# Designing an antibody Fv against Replication protein A3

The target was Replication protein A3 from Brachionus: MSESSAYIRVTGKMLDNYRGQNVCLIGKLNKLAGDQMSFEMTTPDEQQILVKLRAPTREMLSDIVEVYGSVDEKGNIVCMNYTTFEPSMYQNLDMDLYNETIRMAHQLPKHYIKA

The starting Fv, with each chain numbered sequentially, was: VH: QVQLQQSGPGLVKPSGTLSLTCAVSGASRIYLLHLSWVRQSPGRGLEWIGGIELEDKKYYSPSLKSRVTMSVDQPKNQFSLHLTSVTAADTAVYYCARQITRRVYWGQGTLVTVSS VL: DIQLTQSPSSLSVSVGDRVTITCRASQANRKYLAWYQQKPGKAPKLLLYAASKRASGVPSRFSGSGSGTDFTLTISSLQPEDFATYYCQHNGRFWFFGGGTKVEIK

The two are predicted to dock like this:
Amino acid sequence: MSESSAYIRVTGKMLDNYRGQNVCLIGKLNKLAGDQMSFEMTTPDEQQILVKLRAPTREMLSDIVEVYGSVDEKGNIVCMNYTTFEPSMYQNLDMDLYNETIRMAHQLPKHYIKA
Amino acid sequence: QVQLQQSGPGLVKPSGTLSLTCAVSGASRIYLLHLSWVRQSPGRGLEWIGGIELEDKKYYSPSLKSRVTMSVDQPKNQFSLHLTSVTAADTAVYYCARQITRRVYWGQGTLVTVSS
Amino acid sequence: DIQLTQSPSSLSVSVGDRVTITCRASQANRKYLAWYQQKPGKAPKLLLYAASKRASGVPSRFSGSGSGTDFTLTISSLQPEDFATYYCQHNGRFWFFGGGTKVEIK
């Protein structure tokens, strides 16, 4: 029996509270490391986050990235999967509303979220 | 905005050690990706000295590798260069730089002269 | 080790001219190919990255192209502020710079 990993959508500032947990977050790609085993991105709440890959990637210039992974002891993301999007697909994203929506969802009692 | 401010002596004796520091402001963490030192002299153009990625990955120009070290001081957001056994050929303007894909941030440059 | 050979080493040109500068790499990945502009006394300024993408604030008269190991920077109509030295760069784990091309007034 296989089981889907549950990922909690978070902002960059929340990562320290989610060490060891599976998270999902978006950001704008800043730079791919020279060995292509990690990249840096900037989140909508303006945090620079390091994302570590299990295998080298061949691309990712100026793209919007959605990352699914676990938070390590240093607050970096160990990536399980990611998806890249052209910047035009996110031109209408209101970053302040996005961040506030995520923050509000985390303030609700757990049974409200599951209902 | 990210800003790079250089410091260090502009005069170094032959056989001595050139030491420069680059203070980074406007970034949440200095040691994520791609901090480099570059120098420029009239006879050599732009020459990459080395760079640091992440906390611990250091890359040095093959021609300078035996004489170069670099370090990061995370609490102070500082990135440093040490070049040993200097000669007149090391006289140059030295720049620190932070590169992301679509932008490079440069320090103001420091002329270092190797002279008796 | 990547060698970058720029040509020409200098150009004498007039305002309004179309300028083409070439950079030949011994080996290259175009995603790491960049172009810089430098004026005397100033740090280099990024013009293009990934061979053809313009950096922030770079006018549309600057364009880049290239495939394999041959890359070009084109200025479609030279402006007075474009007199400068231009460098190509390959910026993987190691950085390599071309020798530069000085663009000066005729």

Every structure and outcome here was computed, and none was measured in an experiment.

## The CDR loops

The first trial made the change R93M in CDR-L3 of VL. The starting Fv could not be placed reliably on the target, so the arginine had no assignable partner. In predicted binding, the advantage went to the parent sequence, meaning the best design so far. The variant's placement was also uncertain, leaving the result unexplained.

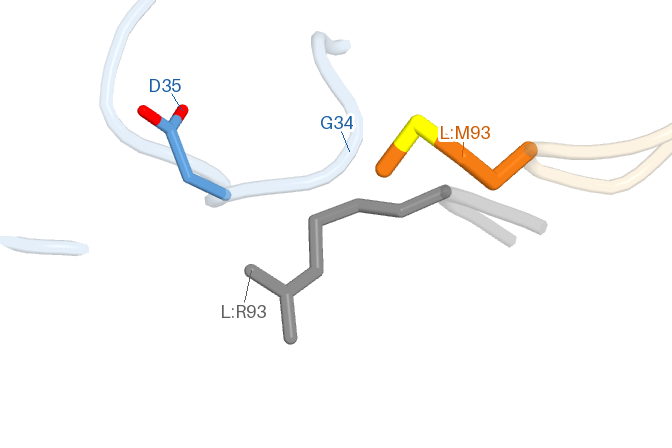
VL R93M is shown near target G34 and D35, with the old side chain gray, the new one orange and target residues blue. Here and below, any dashes link polar atoms that lie close in one sampled model; some don't hold up in repeat predictions, and the text doesn't count them.

VH L33H put a polar ring in place of a CDR-H1 leucine whose contacts were likewise unknown. The variant was expected to bind more weakly than the parent sequence, and it gave no dependable structure to interpret.

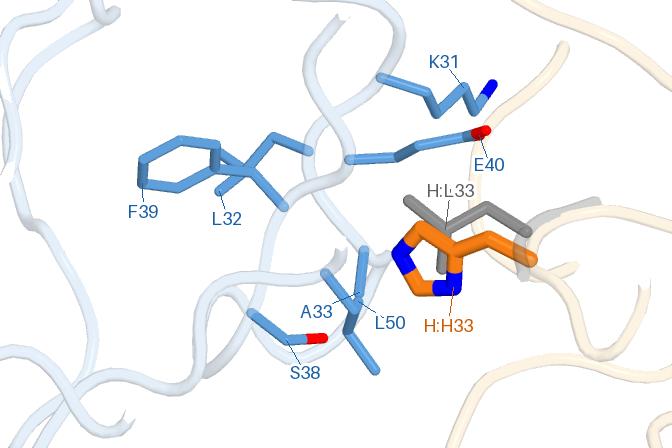
VH L33H is shown with target residues including K31, E40 and L50.

VH R98N removed a positive charge from CDR-H3, again with no established partner. The change seemed to hurt predicted binding, and the binding orientation stayed unresolved.

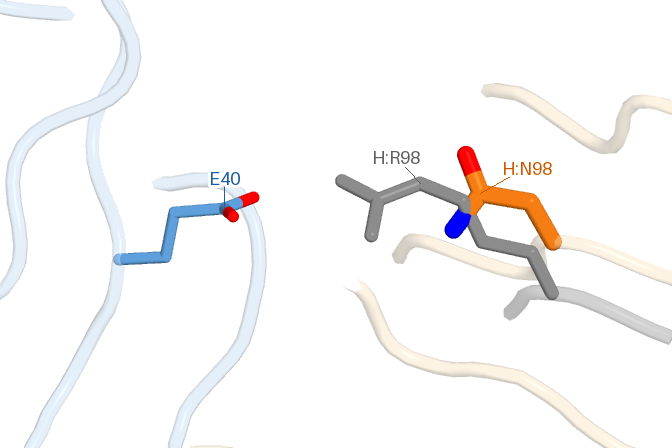
VH R98N is shown beside target E40.

The next trial evaluated VH E53P, replacing a CDR-H2 glutamate of undetermined contacts. This binder was predicted to bind more weakly than the parent sequence. Its position was too uncertain to suggest why.

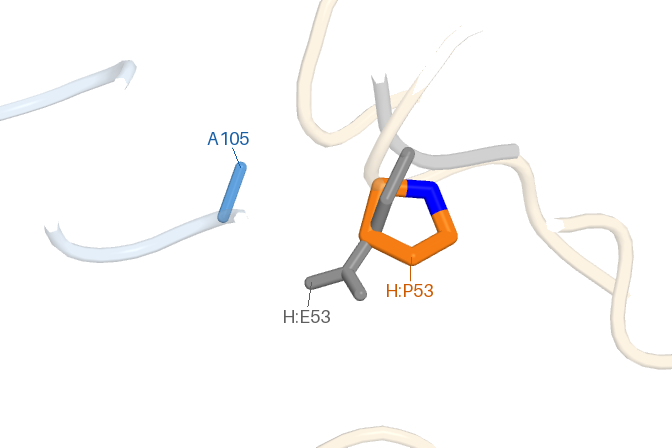
VH E53P is shown near target A105, with the old binder laid onto the new pose.

VH L32K added a charge to CDR-H1, at a leucine with no known partner. The computed comparison favored the parent sequence, still the starting Fv. No trustworthy contacts emerged.

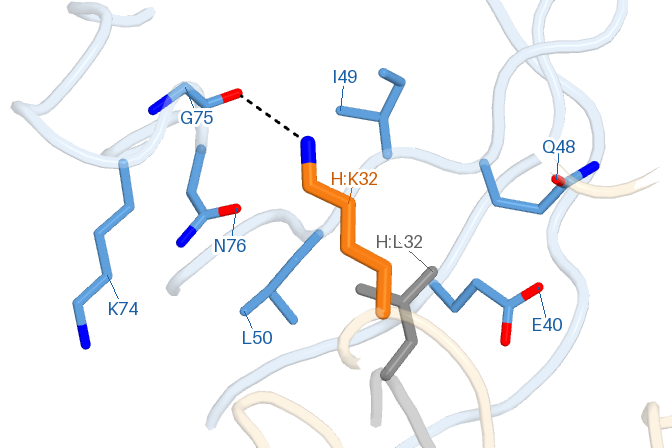
VH L32K is shown with target residues including Q48, I49 and L50.

VH L54P replaced a CDR-H2 leucine whose surroundings were also undefined. The variant was expected to bind far more tightly, and it became the parent sequence. The Fv now took up a definite position, with VH P54 against target L50. Proline restricts the backbone and offers a compact nonpolar surface, so it may have shaped the loop to fit this hydrophobic strand residue.

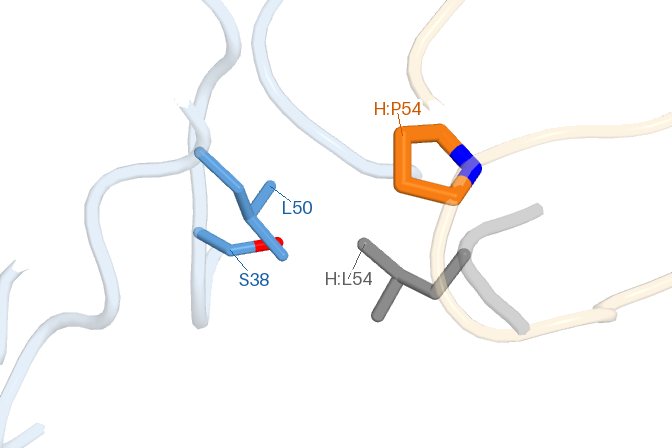
VH L54P is shown with target S38 and L50.

## The CDR3 loops and target K31

VL W95Y changed a CDR-L3 tryptophan that made no consistent contact with the target. It seemed to help predicted binding and was carried forward with VH L54P. The tyrosine rested against target K31, while VH Q99 lost its contact there. Hydrogen bonds also appeared from the VL N91 backbone to target K31, and from both backbone and side chain of VH H34 to target E40. The smaller ring probably suited the lysine's long aliphatic stem and let neighboring loops settle.

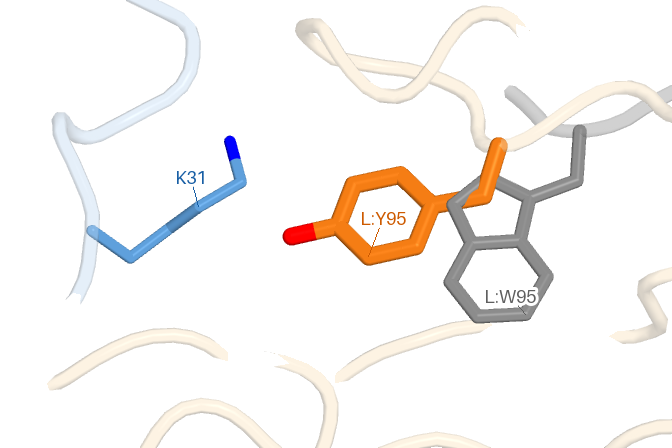
VL W95Y is shown beside target K31.

VH Q99D placed an acid in CDR-H3, where the glutamine no longer engaged the target steadily. This binder was predicted to bind about as strongly as the parent sequence and was not kept. The aspartate lay against target K31 and formed a salt bridge with it, and VH R102 gained a hydrogen bond to target N30. However, VH R102 lost its salt bridge to target D63, and VL N91 its backbone bond to target K31. The gains and losses plausibly cancelled.

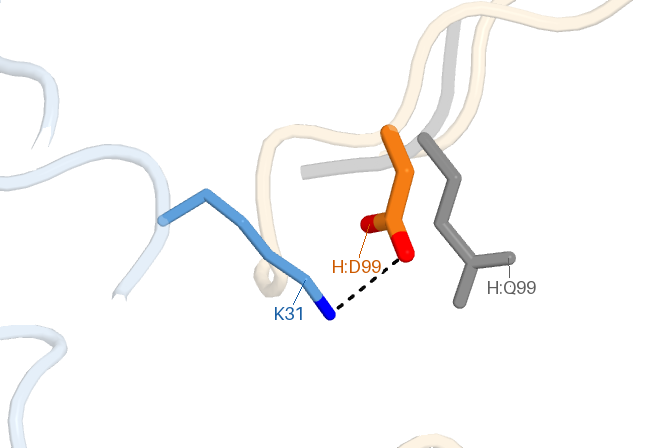
VH Q99D is shown beside target K31.

## CDR-H2 and CDR-H1 along the target strands

VH E55G removed a glutamate that lay against target L50 and formed a salt bridge with target K52. The predicted advantage went to the parent sequence by a wide margin. Glycine kept neither contact. Losing both packing and charge pairing was the likely cause, perhaps compounded by a looser CDR-H2.

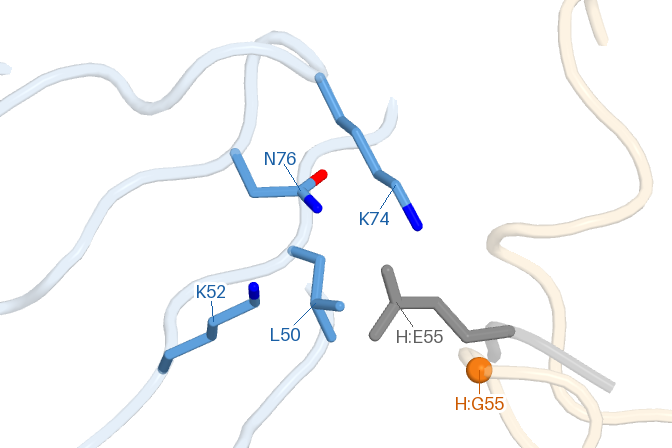
VH E55G is shown with target L50, K52, K74 and N76.

VH L33Q replaced a leucine that packed against target Q48. Weaker binding was expected of this variant. The glutamine only grazed target E40 and Q48, and the hydrogen bonds from VH H34 to target E40 and from VL N91 to target K31 disappeared. VH H34 instead met target A33, and VL Y32 bonded to target Q36, apparently without making up the loss.

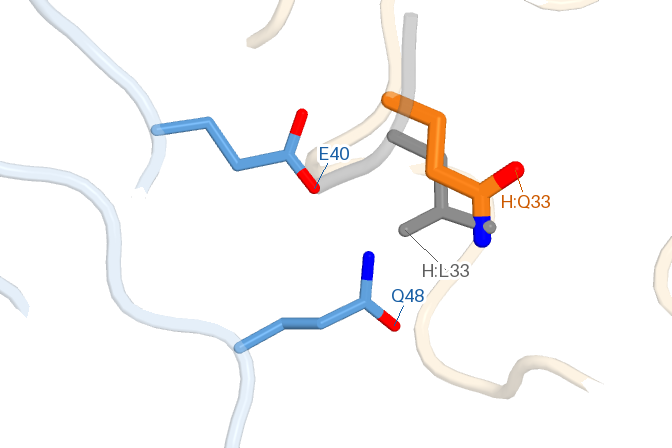
VH L33Q is shown with target E40 and Q48.

VH H34Y altered the histidine that touched target K31 and E40 and hydrogen bonded to the latter. The change seemed to hurt in the prediction. Tyrosine retained only the packing against target K31. Its longer side chain probably could not position a donor for the carboxylate as histidine had.

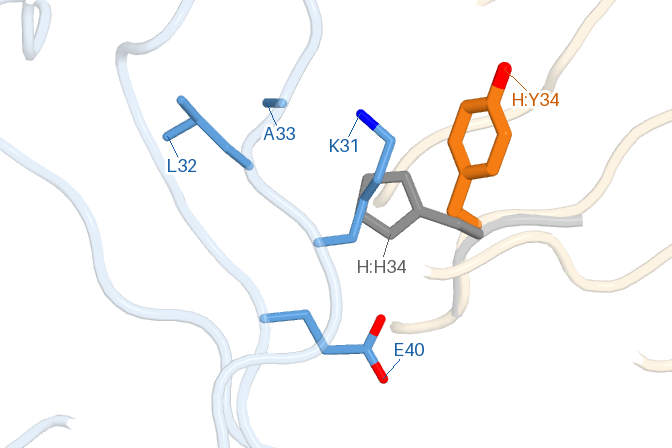
VH H34Y is shown with target K31, L32, A33 and E40.

## The VL loops and CDR-H1

VL K53N neutralized a CDR-L2 lysine that only brushed target D63. Predicted binding was about the same, and the parent sequence stayed. Asparagine made no lasting contact, although VH I100 now met target K31 and VL Y32 bonded to the backbone of target A33. The lysine's marginal approach to an opposite charge had apparently been worth little.

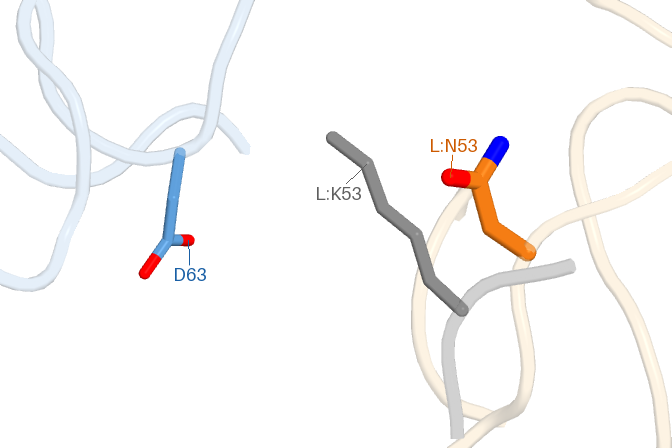
VL K53N is shown near target D63.

VH L33F enlarged the leucine lying against target Q48. On computed binding, the parent sequence came out ahead. Phenylalanine packed against target L50 instead, and VL R93 reached target D35, but VH H34 lost its hydrogen bonds to target E40. With histidine, glutamine and phenylalanine all faring worse, leucine's size and shape seemed to matter beyond hydrophobicity alone, possibly by keeping the adjacent histidine aligned.

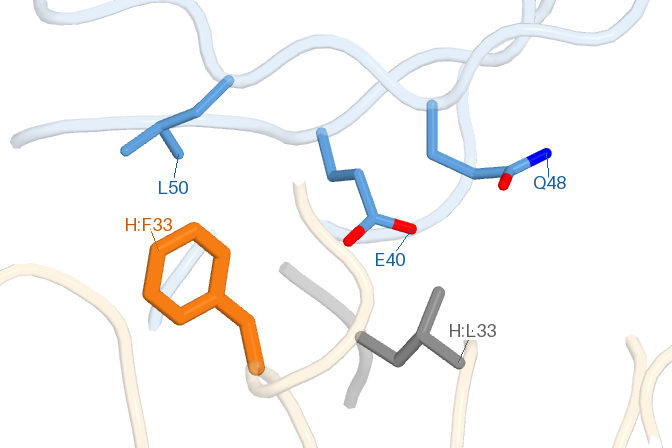
VH L33F is shown with target E40, Q48 and L50.

VL R93E reversed the charge of an arginine resting on target G34. The variant was expected to bind more weakly. Glutamate held no stable contact, and the bonds from VH H34 to target E40 and from VL N91 to target K31 were lost. Repulsion from target D35 may have contributed. Neutral methionine had also fared worse, albeit in the starting Fv, suggesting that arginine itself was useful.

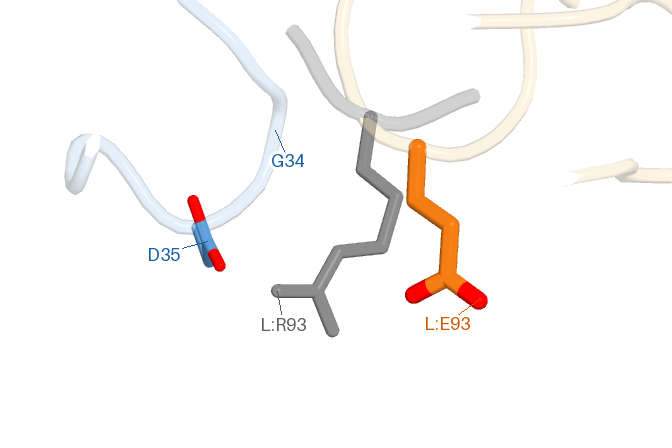
VL R93E is shown with target G34 and D35.

VH A27Y put a large ring on a CDR-H1 position that scarcely reached target Q48. The change seemed to hurt predicted binding badly. Tyrosine packed against target Q48, VL Y32 against target M60 and VL R93 against target D35, yet the same VH H34 and VL N91 hydrogen bonds vanished. The bulk may have shifted the Fv, though the contacts did not explain why this loss was so large.

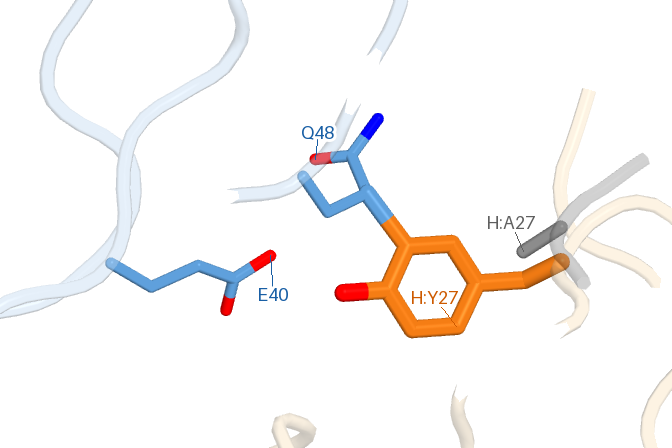
VH A27Y is shown with target E40 and Q48.

## CDR-L3 beside target K31

VL Y95F removed the hydroxyl from the tyrosine lying against target K31. This binder was computed to bind more weakly than the parent sequence. Phenylalanine made only glancing contact with the lysine. Since tryptophan was also less favorable, the site seemed to prefer a single ring with a polar tip, although no hydrogen bond from that hydroxyl to the target was seen.

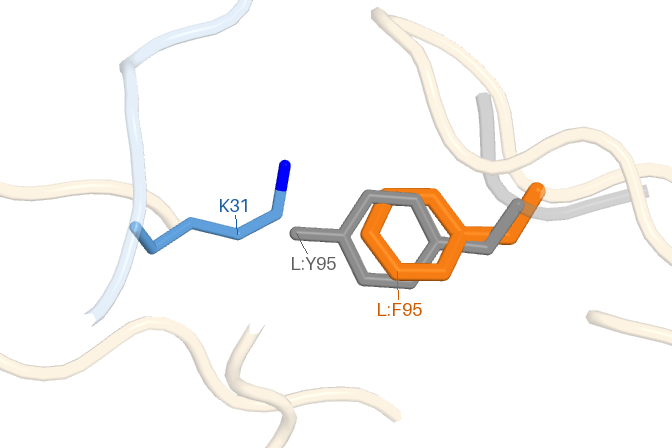
VL Y95F is shown beside target K31.

VL N91L replaced an asparagine whose backbone hydrogen bonded to target K31. The predicted advantage lay with the parent sequence. Leucine lost the bond and merely skimmed the lysine, while VL Y32 gained contact with target M60. Side chains influence loop conformation, so asparagine may have held the backbone in a suitable orientation.

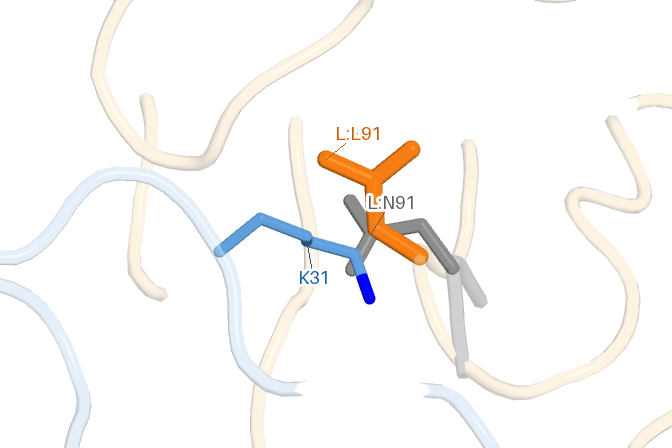
VL N91L is shown beside target K31.

## The interface as a whole

The best design was VH L54P + VL W95Y. It was predicted to bind far better than the starting Fv, with moderate confidence in the modelled interface.

Its sequence was: VH: QVQLQQSGPGLVKPSGTLSLTCAVSGASRIYLLHLSWVRQSPGRGLEWIGGIEPEDKKYYSPSLKSRVTMSVDQPKNQFSLHLTSVTAADTAVYYCARQITRRVYWGQGTLVTVSS VL: DIQLTQSPSSLSVSVGDRVTITCRASQANRKYLAWYQQKPGKAPKLLLYAASKRASGVPSRFSGSGSGTDFTLTISSLQPEDFATYYCQHNGRFYFFGGGTKVEIK

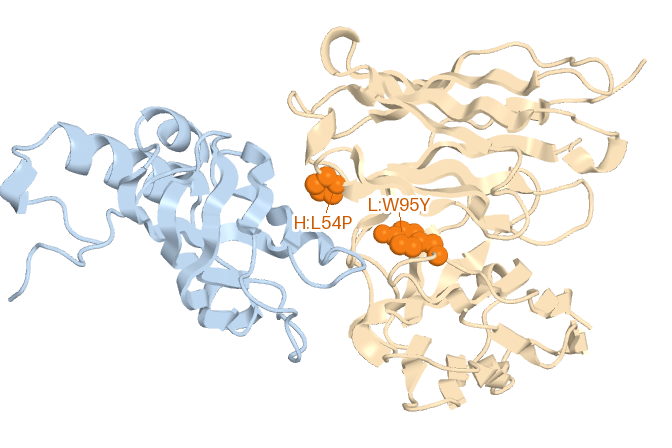
The whole complex is shown with the target pale blue, the binder pale orange and the side chains that differ from the start as orange spheres.

The predictions favored a binder organized around target K31 and E40. The lysine was best served by tyrosine at VL 95 and asparagine at VL 91, and the glutamate by a hydrogen-bonding histidine at VH 34 and a salt-bridging arginine at VH 98. Along target Q48 to K52, they favored leucines at VH 32 and 33, proline at VH 54 and an acid at VH 55.

Around this center, VH E53 and VL R93 met the target loop at G34, and VH K57 paired with target D35. VH I100 and T101 engaged target N30, VH R102 paired with target D63, and VL K31 lay against target M60. Of these positions, only VH 53 and VL 93 were varied, and both favored their original residues.

The predictions argued against extra bulk at VH 27, 33 or 34, against stripping the side chain from VH 55, and against nonpolar replacements at VL 91 or 95. New contacts elsewhere did not pay when they came at the cost of the hydrogen bonds to target E40.